The target is a chemotaxis phosphatase CheX family protein from Anoxybacillus.

Target sequence: MTTATTLTHLLNSAIHSIKTVIPTGVEIEKPALYHASSIRSSLSVLIGMTGQIHGQLVIAGTNDLFAQISQLMYGMMLEGEMLESFTCELGNMIAGQLATHASSQQMMMDITPPTLLVGEANVKGFQKAIVVPVNIVEKGTLNMIVTLHHE

Starting minibinder sequence: MKKEVKRLFVFFDGKLFPLHEEGKDPEELAKRLKAFLERNFPDKAKYIKVFIETEEKAEKLEKELKKEYKKEQ

Predicted complex (target, then binder):
Amino acid sequence: MTTATTLTHLLNSAIHSIKTVIPTGVEIEKPALYHASSIRSSLSVLIGMTGQIHGQLVIAGTNDLFAQISQLMYGMMLEGEMLESFTCELGNMIAGQLATHASSQQMMMDITPPTLLVGEANVKGFQKAIVVPVNIVEKGTLNMIVTLHHE
Amino acid sequence: MKKEVKRLFVFFDGKLFPLHEEGKDPEELAKRLKAFLERNFPDKAKYIKVFIETEEKAEKLEKELKKEYKKEQ
């Protein structure tokens, strides 16, 4: 399987995963090459992918957007420690579904524990990364960043 | 006869939180929220109450729930 084919399958699995995990209001916008200067976040979760796939999944957004997603999923806009725990769980759920879907496509991978980035950040340093803007209708846009590492 | 609007509430960590439901099953949302809180904050979730009431009655209950919560610490 070529790198381009692997990235395409991984992207499709990631899109499937986020639509599965966030139950309603998800509109996938056109994927594009990642340009770090165009993405700002105040809360992000990073999950590593290992095994037959070596790469990263980053879910980046604002605190308010993640709080609104928690309202969709739990009925309550979470904040503080609760929001941080929710964001980690959301990342784990998305990555777990991605790994499950990828396995059904014969791409075997494991996911790492999530790393939470709190505070304003510009996400940089990826060479082969695709950004998938995910619009949560009437609430805002979440950025899903999918990357592969050589080796 | 005006029937009072009831909402779902969660009392957690000494605070009362109303749940907001946009055409969803409110009891299922409360179950998921409770499970999330128990999983991630087990010590704080030892005293958690889920109930359906009007805003007015829930505000009165909050005072009593806070008293019970402090006794349980």
């Amino acid at each position: 399987m070529t790198t381009a084919t692997t990235l395409t399958h991984l992207l499709n699995s990631a899109i499937h995963s986020i639509k599965t995990v966030i139950p309603t209001g998800v509109e996938i916008e056109k994927p594009a090459l990642y340009h770090a200067s165009s993405i700002r976040s105040s809360l992000s979760v990073l999950i590593g992918m290992t095994g037959q796939i070596h790469g990263q999944l980053v879910i980046a957004g604002t605190n308010d957007l993640f709080a609104q997603i928690s309202q969709l999923m739990y009925g309550m806009m979470l904040e503080g420690e609760m929001l941080e725990s929710f964001t980690c769980e959301l990342g784990n759920m998305i990555a777990g579904q991605l790994a499950t879907h990828a396995s059904s496509q014969q791409m075997m991978m494991d996911i790492t524990p999530p790393t939470l980035l709190v505070g304003e950040a510009n996400v940089k340093g990826f060479q082969k990364a695709i950004v998938v803007p995910v619009n949560i209708v009437e609430k805002g846009t979440l950025n899903m960043i999918v990357t592969l590492h050589h080796e | 006869m005006k029937k009072e609007v009831k909402r779902l509430f969660v009392f957690f960590d000494g605070k009362l939180f109303p749940l907001h439901e946009e055409g969803k099953d409110p009891e299922e949302l409360a179950k998921r929220l409770k499970a999330f809180l128990e999983r991630n904050f087990p010590d704080k979730a030892k005293y958690i109450k889920v109930f359906i009431e009007t805003e007015e009655k829930a505000e009165k209950l909050e005072k009593e729930l806070k008293k019970e919560y402090k006794k349980e610490q």

All structures and effects described here are computed predictions, and none has been confirmed by experiment.

Design 1. What happens when two loop residues of the binder change, Phe41 to Asn and Lys44 to Arg?

Result: Predicted affinity decreases sharply, so the starting binder remains the parent sequence on which the next design is built. Phe41 originally rests against target Glu81, Met82 and Ser85, while Lys44 forms a salt bridge with target Glu81. The variant cannot be placed reliably, leaving its contacts unknown. Since Arg keeps the positive charge, trading a large nonpolar ring for a small amide is the likelier cause.

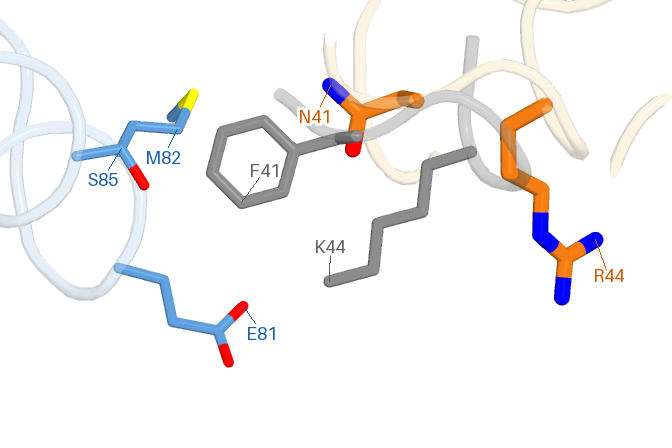
Phe41 to Asn and Lys44 to Arg are overlaid on the parent pose, with old side chains in gray, new ones in orange, and target Glu81, Met82 and Ser85 in blue. These views use one predicted model apiece and draw its polar contacts as dashes; the description keeps to bonds found in a majority of the models.

Design 2. How does the binder respond to Phe17 to Tyr in its second strand and Leu29 to Met in its first helix?

Result: The pair is computed to be favorable, and this design becomes the parent sequence. Met29 keeps leucine's contact with target Tyr74 and also reaches target Gly75. Tyr17 stays against target Met76 but gives up target Met82. The longer, flexible methionine may fit this edge of the site better, although neither substitution is tested alone.

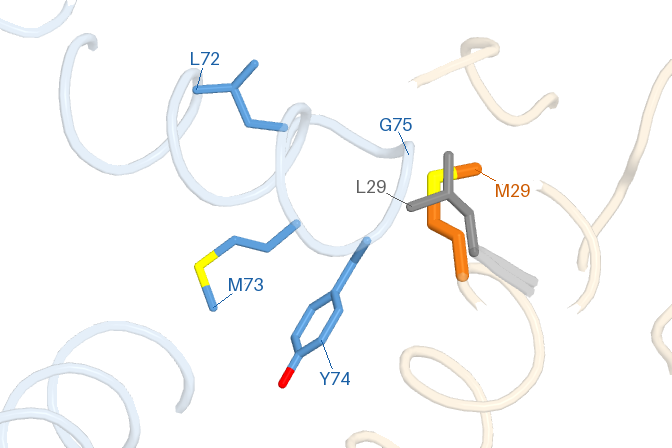
Leu29 to Met is shown beside target Leu72, Met73, Tyr74 and Gly75.

Design 3. What is the effect of Phe9 to Tyr in the first strand, together with His20 to Tyr in a loop?

Result: Predicted affinity is essentially unchanged, and the parent sequence stays. Position 9 has no consistent target contact with either ring. Tyr20, like histidine, lies against target Gln71 and makes a backbone-to-backbone hydrogen bond with target Gly75, a kind of bond that needs no particular side chain.

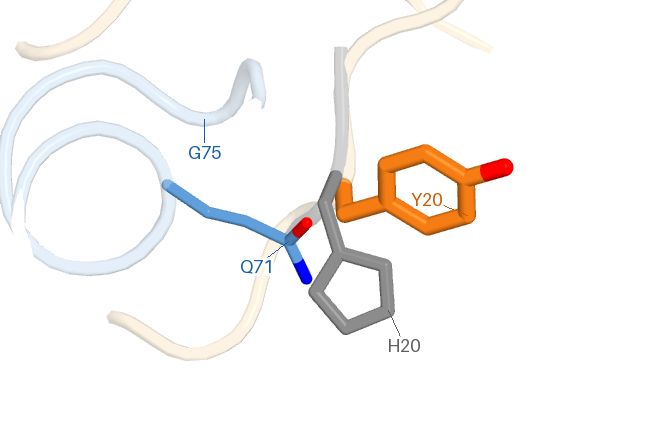
His20 to Tyr appears with target Gln71 and Gly75.

Design 4. How does Asn40 to His in the first helix fare alongside Phe41 to Trp?

Result: The design ranks about level with the parent sequence and is not kept. His40 preserves the contact with target Ser85 and the hydrogen bond to target Glu89, and adds packing against that glutamate. Trp41 still covers target Glu81 and Met82 but leaves Ser85. Binder Leu37 loses target Met82, and the Lys44 salt bridge disappears, so gains and losses may cancel.

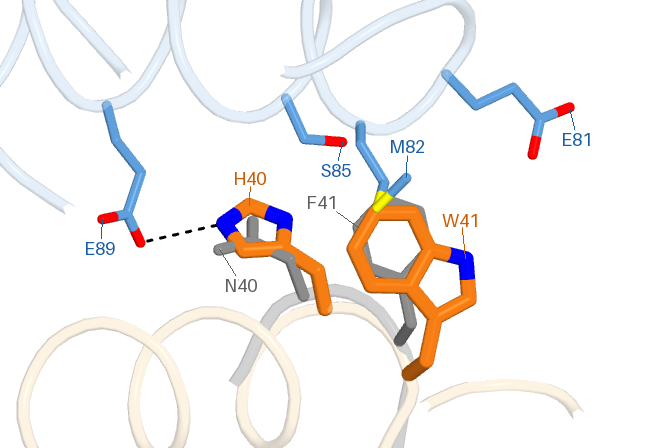
Asn40 to His and Phe41 to Trp are drawn with target Glu81, Met82, Ser85 and Glu89.

Design 5. What follows from Arg32 to Met and Leu33 to Ile, both in the first helix?

Result: These substitutions are expected to reduce affinity and are dropped. Met32 still lies against target Tyr74 but cannot donate arginine's hydrogen bond to the backbone of target Met73. Ile33 touches target Tyr74 and Met76 as leucine does. The cost could come from the missing arginine or from isoleucine's branching near the backbone, which suits a helix less well.

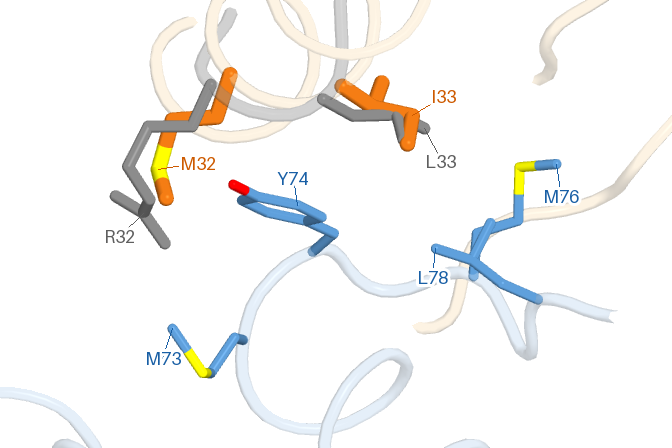
Arg32 to Met and Leu33 to Ile are shown near target Met73, Tyr74, Met76 and Leu78.

Design 6. Where does a binder rank with Leu19 to Ser in a loop and Phe36 to Ile in the first helix?

Result: It ranks lower and is set aside. Phe36 spans target Tyr74, Leu78, Ser85, Phe86 and Glu89, of which Ile36 reaches only Tyr74 and Glu89, suggesting that it underfills the space. Leu19 rests on target Gly75, whereas Ser19 only grazes that loop. Binder His20 also loses its contacts, although binder Leu8 and Val10 now meet target Met76.

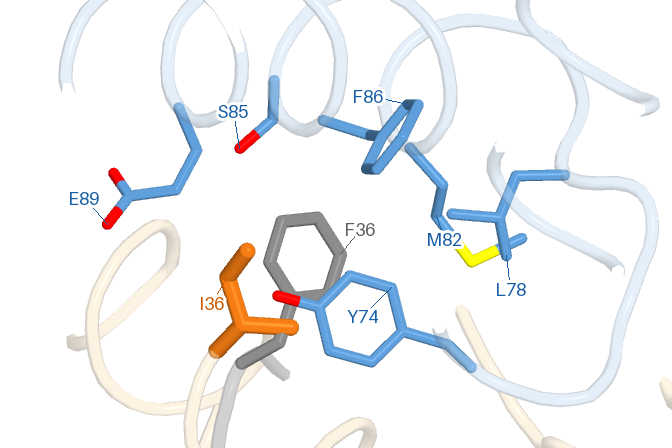
Phe36 to Ile is seen among target Tyr74, Leu78, Met82, Ser85, Phe86 and Glu89.

Design 7. What do Tyr17 to His and Asn40 to Gly do together?

Result: They are computed to be strongly unfavorable, and neither is retained. In the parent sequence, Tyr17 contacts target Met76, while Asn40 touches target Ser85 and hydrogen bonds to target Glu89. No dependable arrangement emerges for the variant. Histidine is a more polar partner for methionine, and glycine both removes a side chain and tends to loosen a helix, so each may contribute.

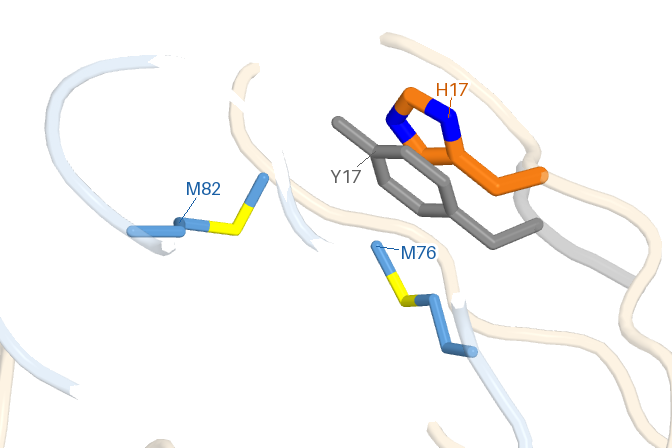
Tyr17 to His is overlaid on the parent pose beside target Met76 and Met82.

Design 8. How do the helix substitutions Leu33 to Lys and Phe36 to Leu affect the prediction?

Result: The design ranks far lower, leaving the parent sequence in place. Leu33 normally sits against target Tyr74 and Met76, about a helical turn from the broadly engaged Phe36. The variant's position on the target is too uncertain to assign contacts. Putting a charge against nonpolar side chains while shrinking the neighboring anchor plausibly disrupts the center of the interface.

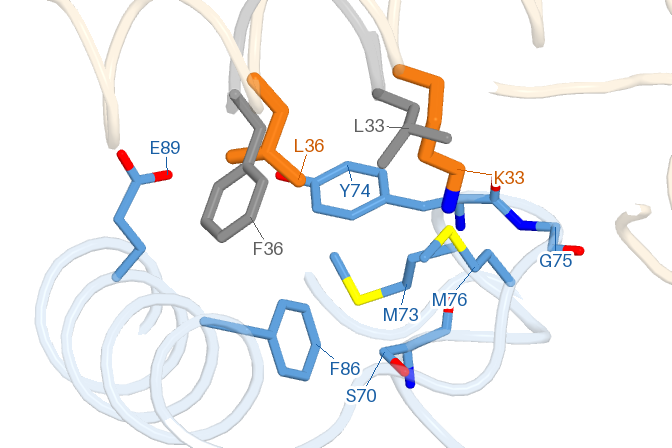
Leu33 to Lys and Phe36 to Leu are overlaid on the parent pose, with target residues including Tyr74, Met76, Phe86 and Glu89.

Design 9. What if Asn40 to Gly is paired with the loop substitution Glu22 to Asp?

Result: Predicted affinity decreases, and the pair is discarded. The shorter Asp22 loses glutamate's contact with target Leu72. Gly40 only brushes target Ser85 and has no hydrogen bond to target Glu89, and the binder's Lys44 salt bridge is also lost. Both designs containing Gly40 rank lower, which casts suspicion on it without isolating it.

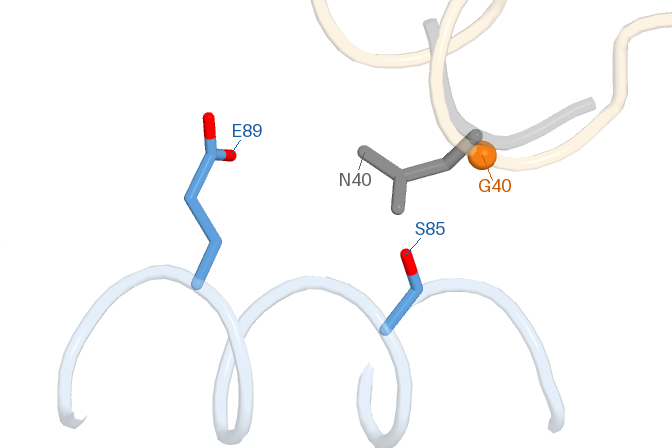
Asn40 to Gly is shown with target Ser85 and Glu89.

Design 10. What comes of Tyr17 to Trp combined with Leu19 to Lys?

Result: The combination is computed to be unfavorable and is not adopted. Trp17 extends beyond target Met76 to target Glu79 and Met82, but Lys19 loses leucine's contact with target Gly75 and finds no lasting partner. Binder His20 disengages, and binder Asp13 approaches the like-charged target Glu81. These changes may outweigh the larger ring's packing and a new contact between binder Val10 and target Met76.

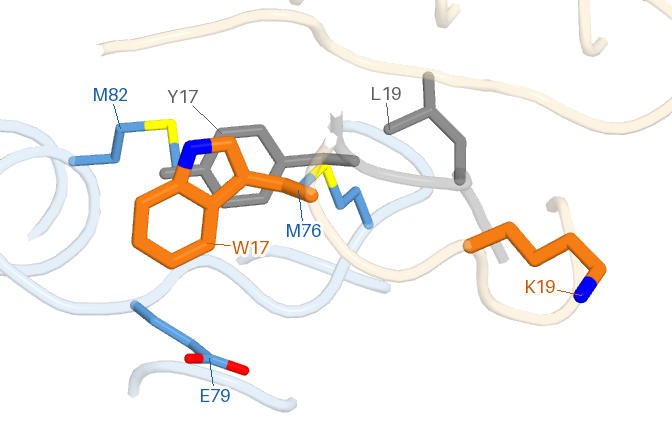
Tyr17 to Trp and Leu19 to Lys appear near target Met76, Glu79 and Met82, with the parent binder overlaid on the new pose.

Design 11. How does the binder fare with Leu19 to Glu and Leu33 to Gln?

Result: This pair is expected to reduce affinity greatly, so the parent sequence stands. Gln33 retains target Met76 but loses target Tyr74. Glu19 merely skims target Gly75 and Met76, the binder's His20 backbone bond is lost, and its Asp13 again nears target Glu81. As in design 8, a polar residue at position 33 accompanies a large drop, suggesting that this site prefers a nonpolar side chain.

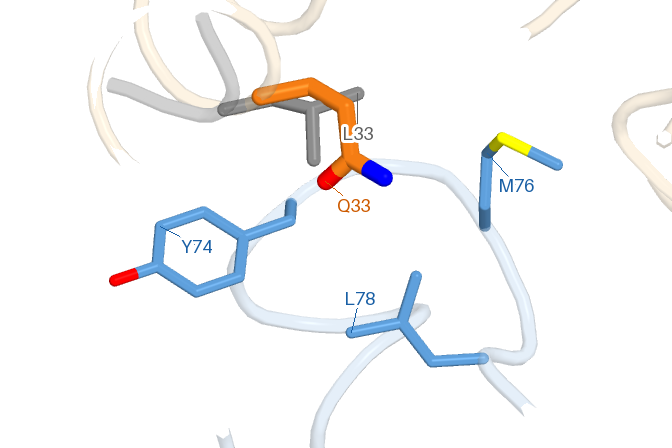
Leu33 to Gln is drawn beside target Tyr74, Met76 and Leu78.

Design 12. What is predicted for Glu22 to Ser with Phe41 to Leu?

Result: The computed effect is neutral, and neither substitution is carried forward. Ser22 replaces packing against target Leu72 with a hydrogen bond to that residue's backbone. Leu41 loses target Ser85 but keeps target Glu81 and Met82. Set against Asn41 in design 1, this suggests that nonpolar bulk matters more here than aromaticity.

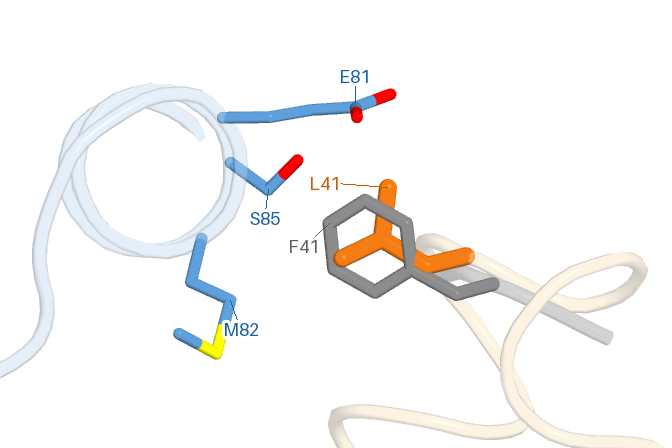
Phe41 to Leu appears with target Glu81, Met82 and Ser85.

Design 13. How do the loop substitutions Glu4 to Asn and Leu19 to Asn change the ranking?

Result: The design ranks higher and becomes the parent sequence. Position 4 has no regular target contact before or after. Where leucine simply rests on target Gly75, Asn19 hydrogen bonds to its backbone and touches target Met76. Binder Leu8 and Val10 also settle onto this loop, while Tyr17 and His20 let go. A short, neutral amide may suit the exposed backbone, though a contribution from Asn4 cannot be excluded.

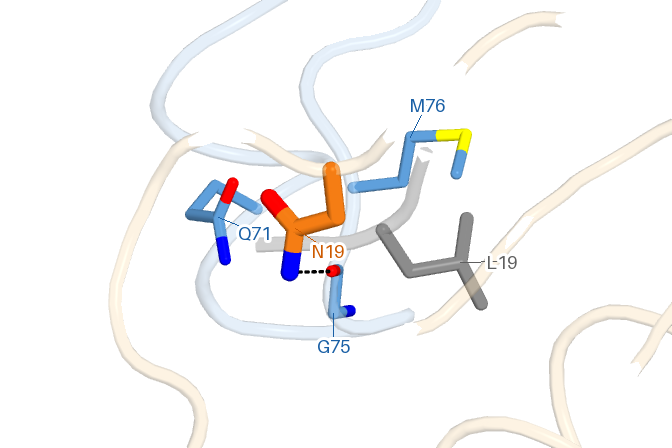
Leu19 to Asn is shown near target Gln71, Gly75 and Met76, with the parent binder overlaid on the new pose.

Design 14. What happens with Val10 to Ala in the first strand, plus Lys44 to Arg?

Result: Predicted affinity holds about steady, and the parent sequence is retained. Ala10 still touches target Met76, and Arg44 preserves the salt bridge to target Glu81. The apparent tolerance for arginine supports the inference that Asn41 is the main liability in design 1.

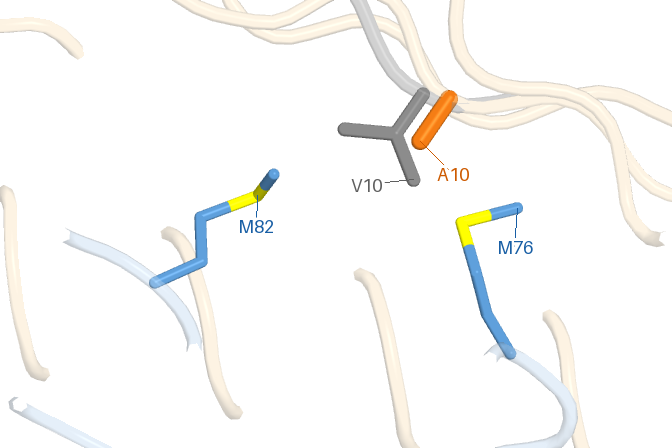
Val10 to Ala is seen beside target Met76 and Met82.

Design 15. What does Phe36 to His do in combination with Phe41 to Leu?

Result: Together they are computed to be unfavorable and are left behind. His36 keeps target Tyr74, Ser85 and Glu89, and hydrogen bonds to the serine, but loses the nonpolar target residues Leu78 and Phe86. Leu41 this time loses target Met82. Because Leu41 is tolerated in design 12, the smaller, more polar ring at position 36 is the stronger suspect, although the parent sequences differ.

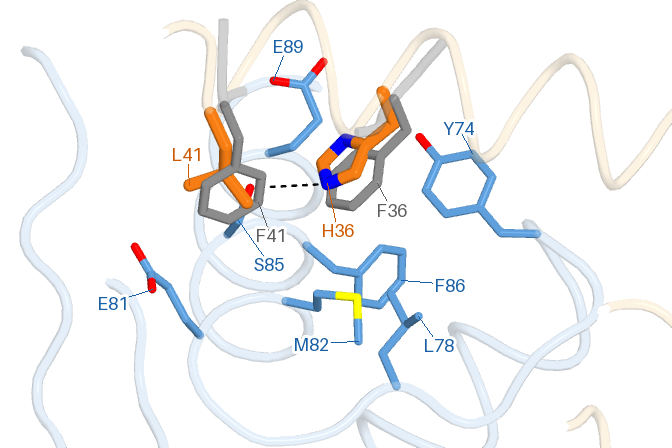
Phe36 to His and Phe41 to Leu are drawn among target Tyr74, Leu78, Glu81, Met82, Ser85, Phe86 and Glu89.

Design 16. What is the effect of the single loop substitution Gly23 to Leu?

Result: Predicted affinity increases, and Leu23 joins the parent sequence. Glycine makes no sustained target contact, whereas leucine reaches target Gly75. Binder Glu21 now meets target Gln71, and binder Arg39 hydrogen bonds to target Tyr74. Meanwhile, Asn19 releases target Gly75 and Met76, and Leu8 draws back from that methionine. The gain belongs to this one substitution, perhaps through both added packing and the adjustments around it.

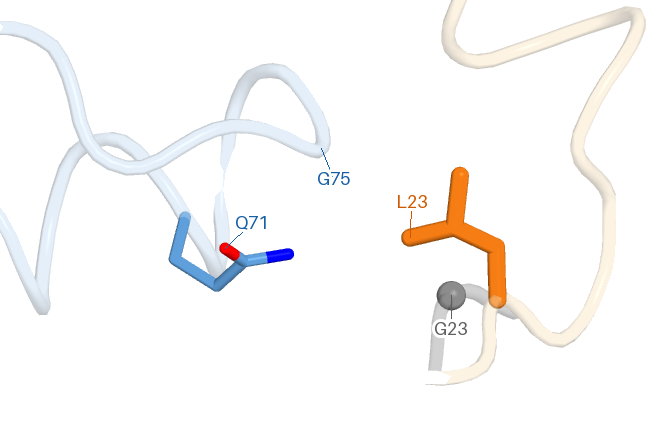
Gly23 to Leu appears with target Gln71 and Gly75.

Design 17. How does Leu8 to Tyr in the first strand perform with Met29 to Leu?

Result: The design ranks lower and is not kept. Leu8 makes only glancing contact, while Tyr8 lies against target Gly75 and Met76 and hydrogen bonds to the backbone of target Tyr74. However, Leu29 loses target Gly75, binder Phe36 loses target Leu78, and binder Arg39 loses its bond to target Tyr74. The outcome fits design 2 in suggesting a preference for Met29, though Tyr8 could share responsibility.

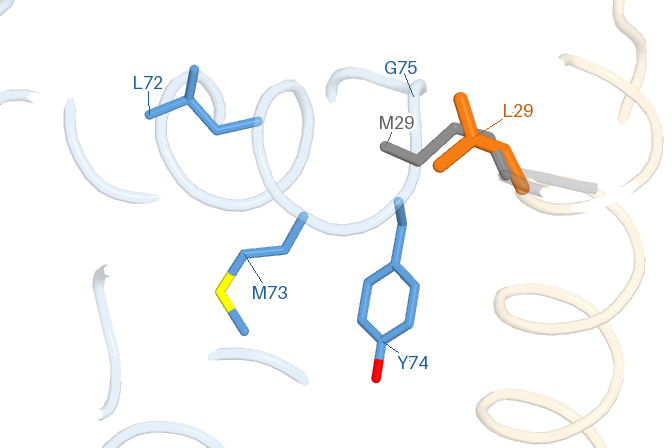
Met29 to Leu is shown beside target Leu72, Met73, Tyr74 and Gly75.

Design 18. What follows from Leu8 to Val together with the helix substitution Arg39 to Ser?

Result: Predicted affinity decreases steeply, and the parent sequence is unchanged. Val8, like leucine, hardly reaches the target. Ser39 forfeits both arginine's salt bridge with target Glu89 and its hydrogen bond to target Tyr74. Binder Met29 also loses target Gly75, and binder Phe36 loses target Leu78. Removing the long, positive side chain is the more plausible cause.

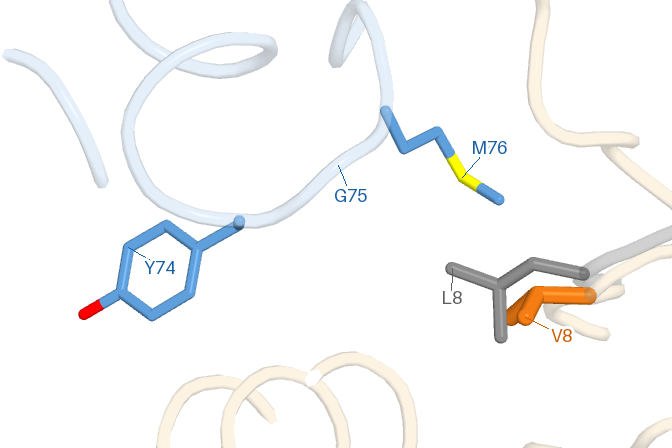
Leu8 to Val is drawn with target Tyr74, Gly75 and Met76.

The best design overall is design 16, which ranks far higher than the starting binder and has a confidently predicted interface. It carries Glu4 to Asn, Phe17 to Tyr, Leu19 to Asn, Gly23 to Leu and Leu29 to Met.

Final sequence: MKKNVKRLFVFFDGKLYPNHEELKDPEEMAKRLKAFLERNFPDKAKYIKVFIETEEKAEKLEKELKKEYKKEQ

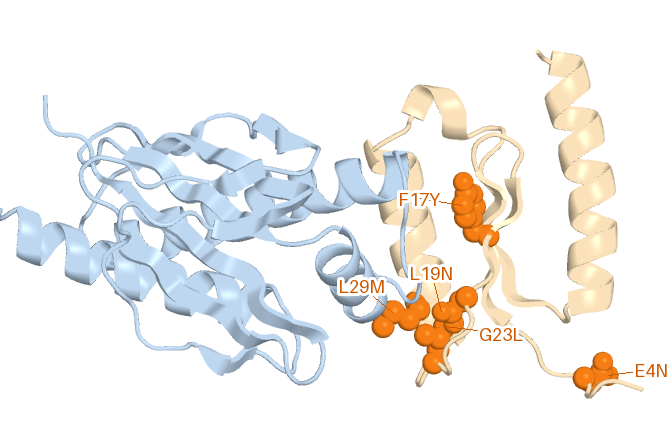
The whole final complex is shown with the target in pale blue, the binder in pale orange, and side chains that differ from the start as orange spheres.

Because most substitutions come in pairs, preferences at single positions are largely inferred. The predictions favor a nonpolar center on the binder's first helix: Phe36 spanning target Tyr74, Leu78, Ser85, Phe86 and Glu89, and Leu33 against target Tyr74 and Met76. Binder Phe12, Tyr17, Leu37 and Phe41 cover target Met82, with Trp or Leu apparently tolerated at position 41. Around target Gly75, the favored side chains are the nonpolar Leu23 and Met29, with a neutral Asn19 nearby that hydrogen bonds to target Gln71 in the final model.

At the rim, the predictions favor Arg39 opposite target Glu89, Lys or Arg at position 44 opposite target Glu81, and a hydrogen-bonding Asn or His at position 40. They disfavor designs with polar or charged residues at binder position 33, smaller side chains at 36, Ser at 39, Gly at 40, Asn at 41, or Ser, Lys or Glu at 19.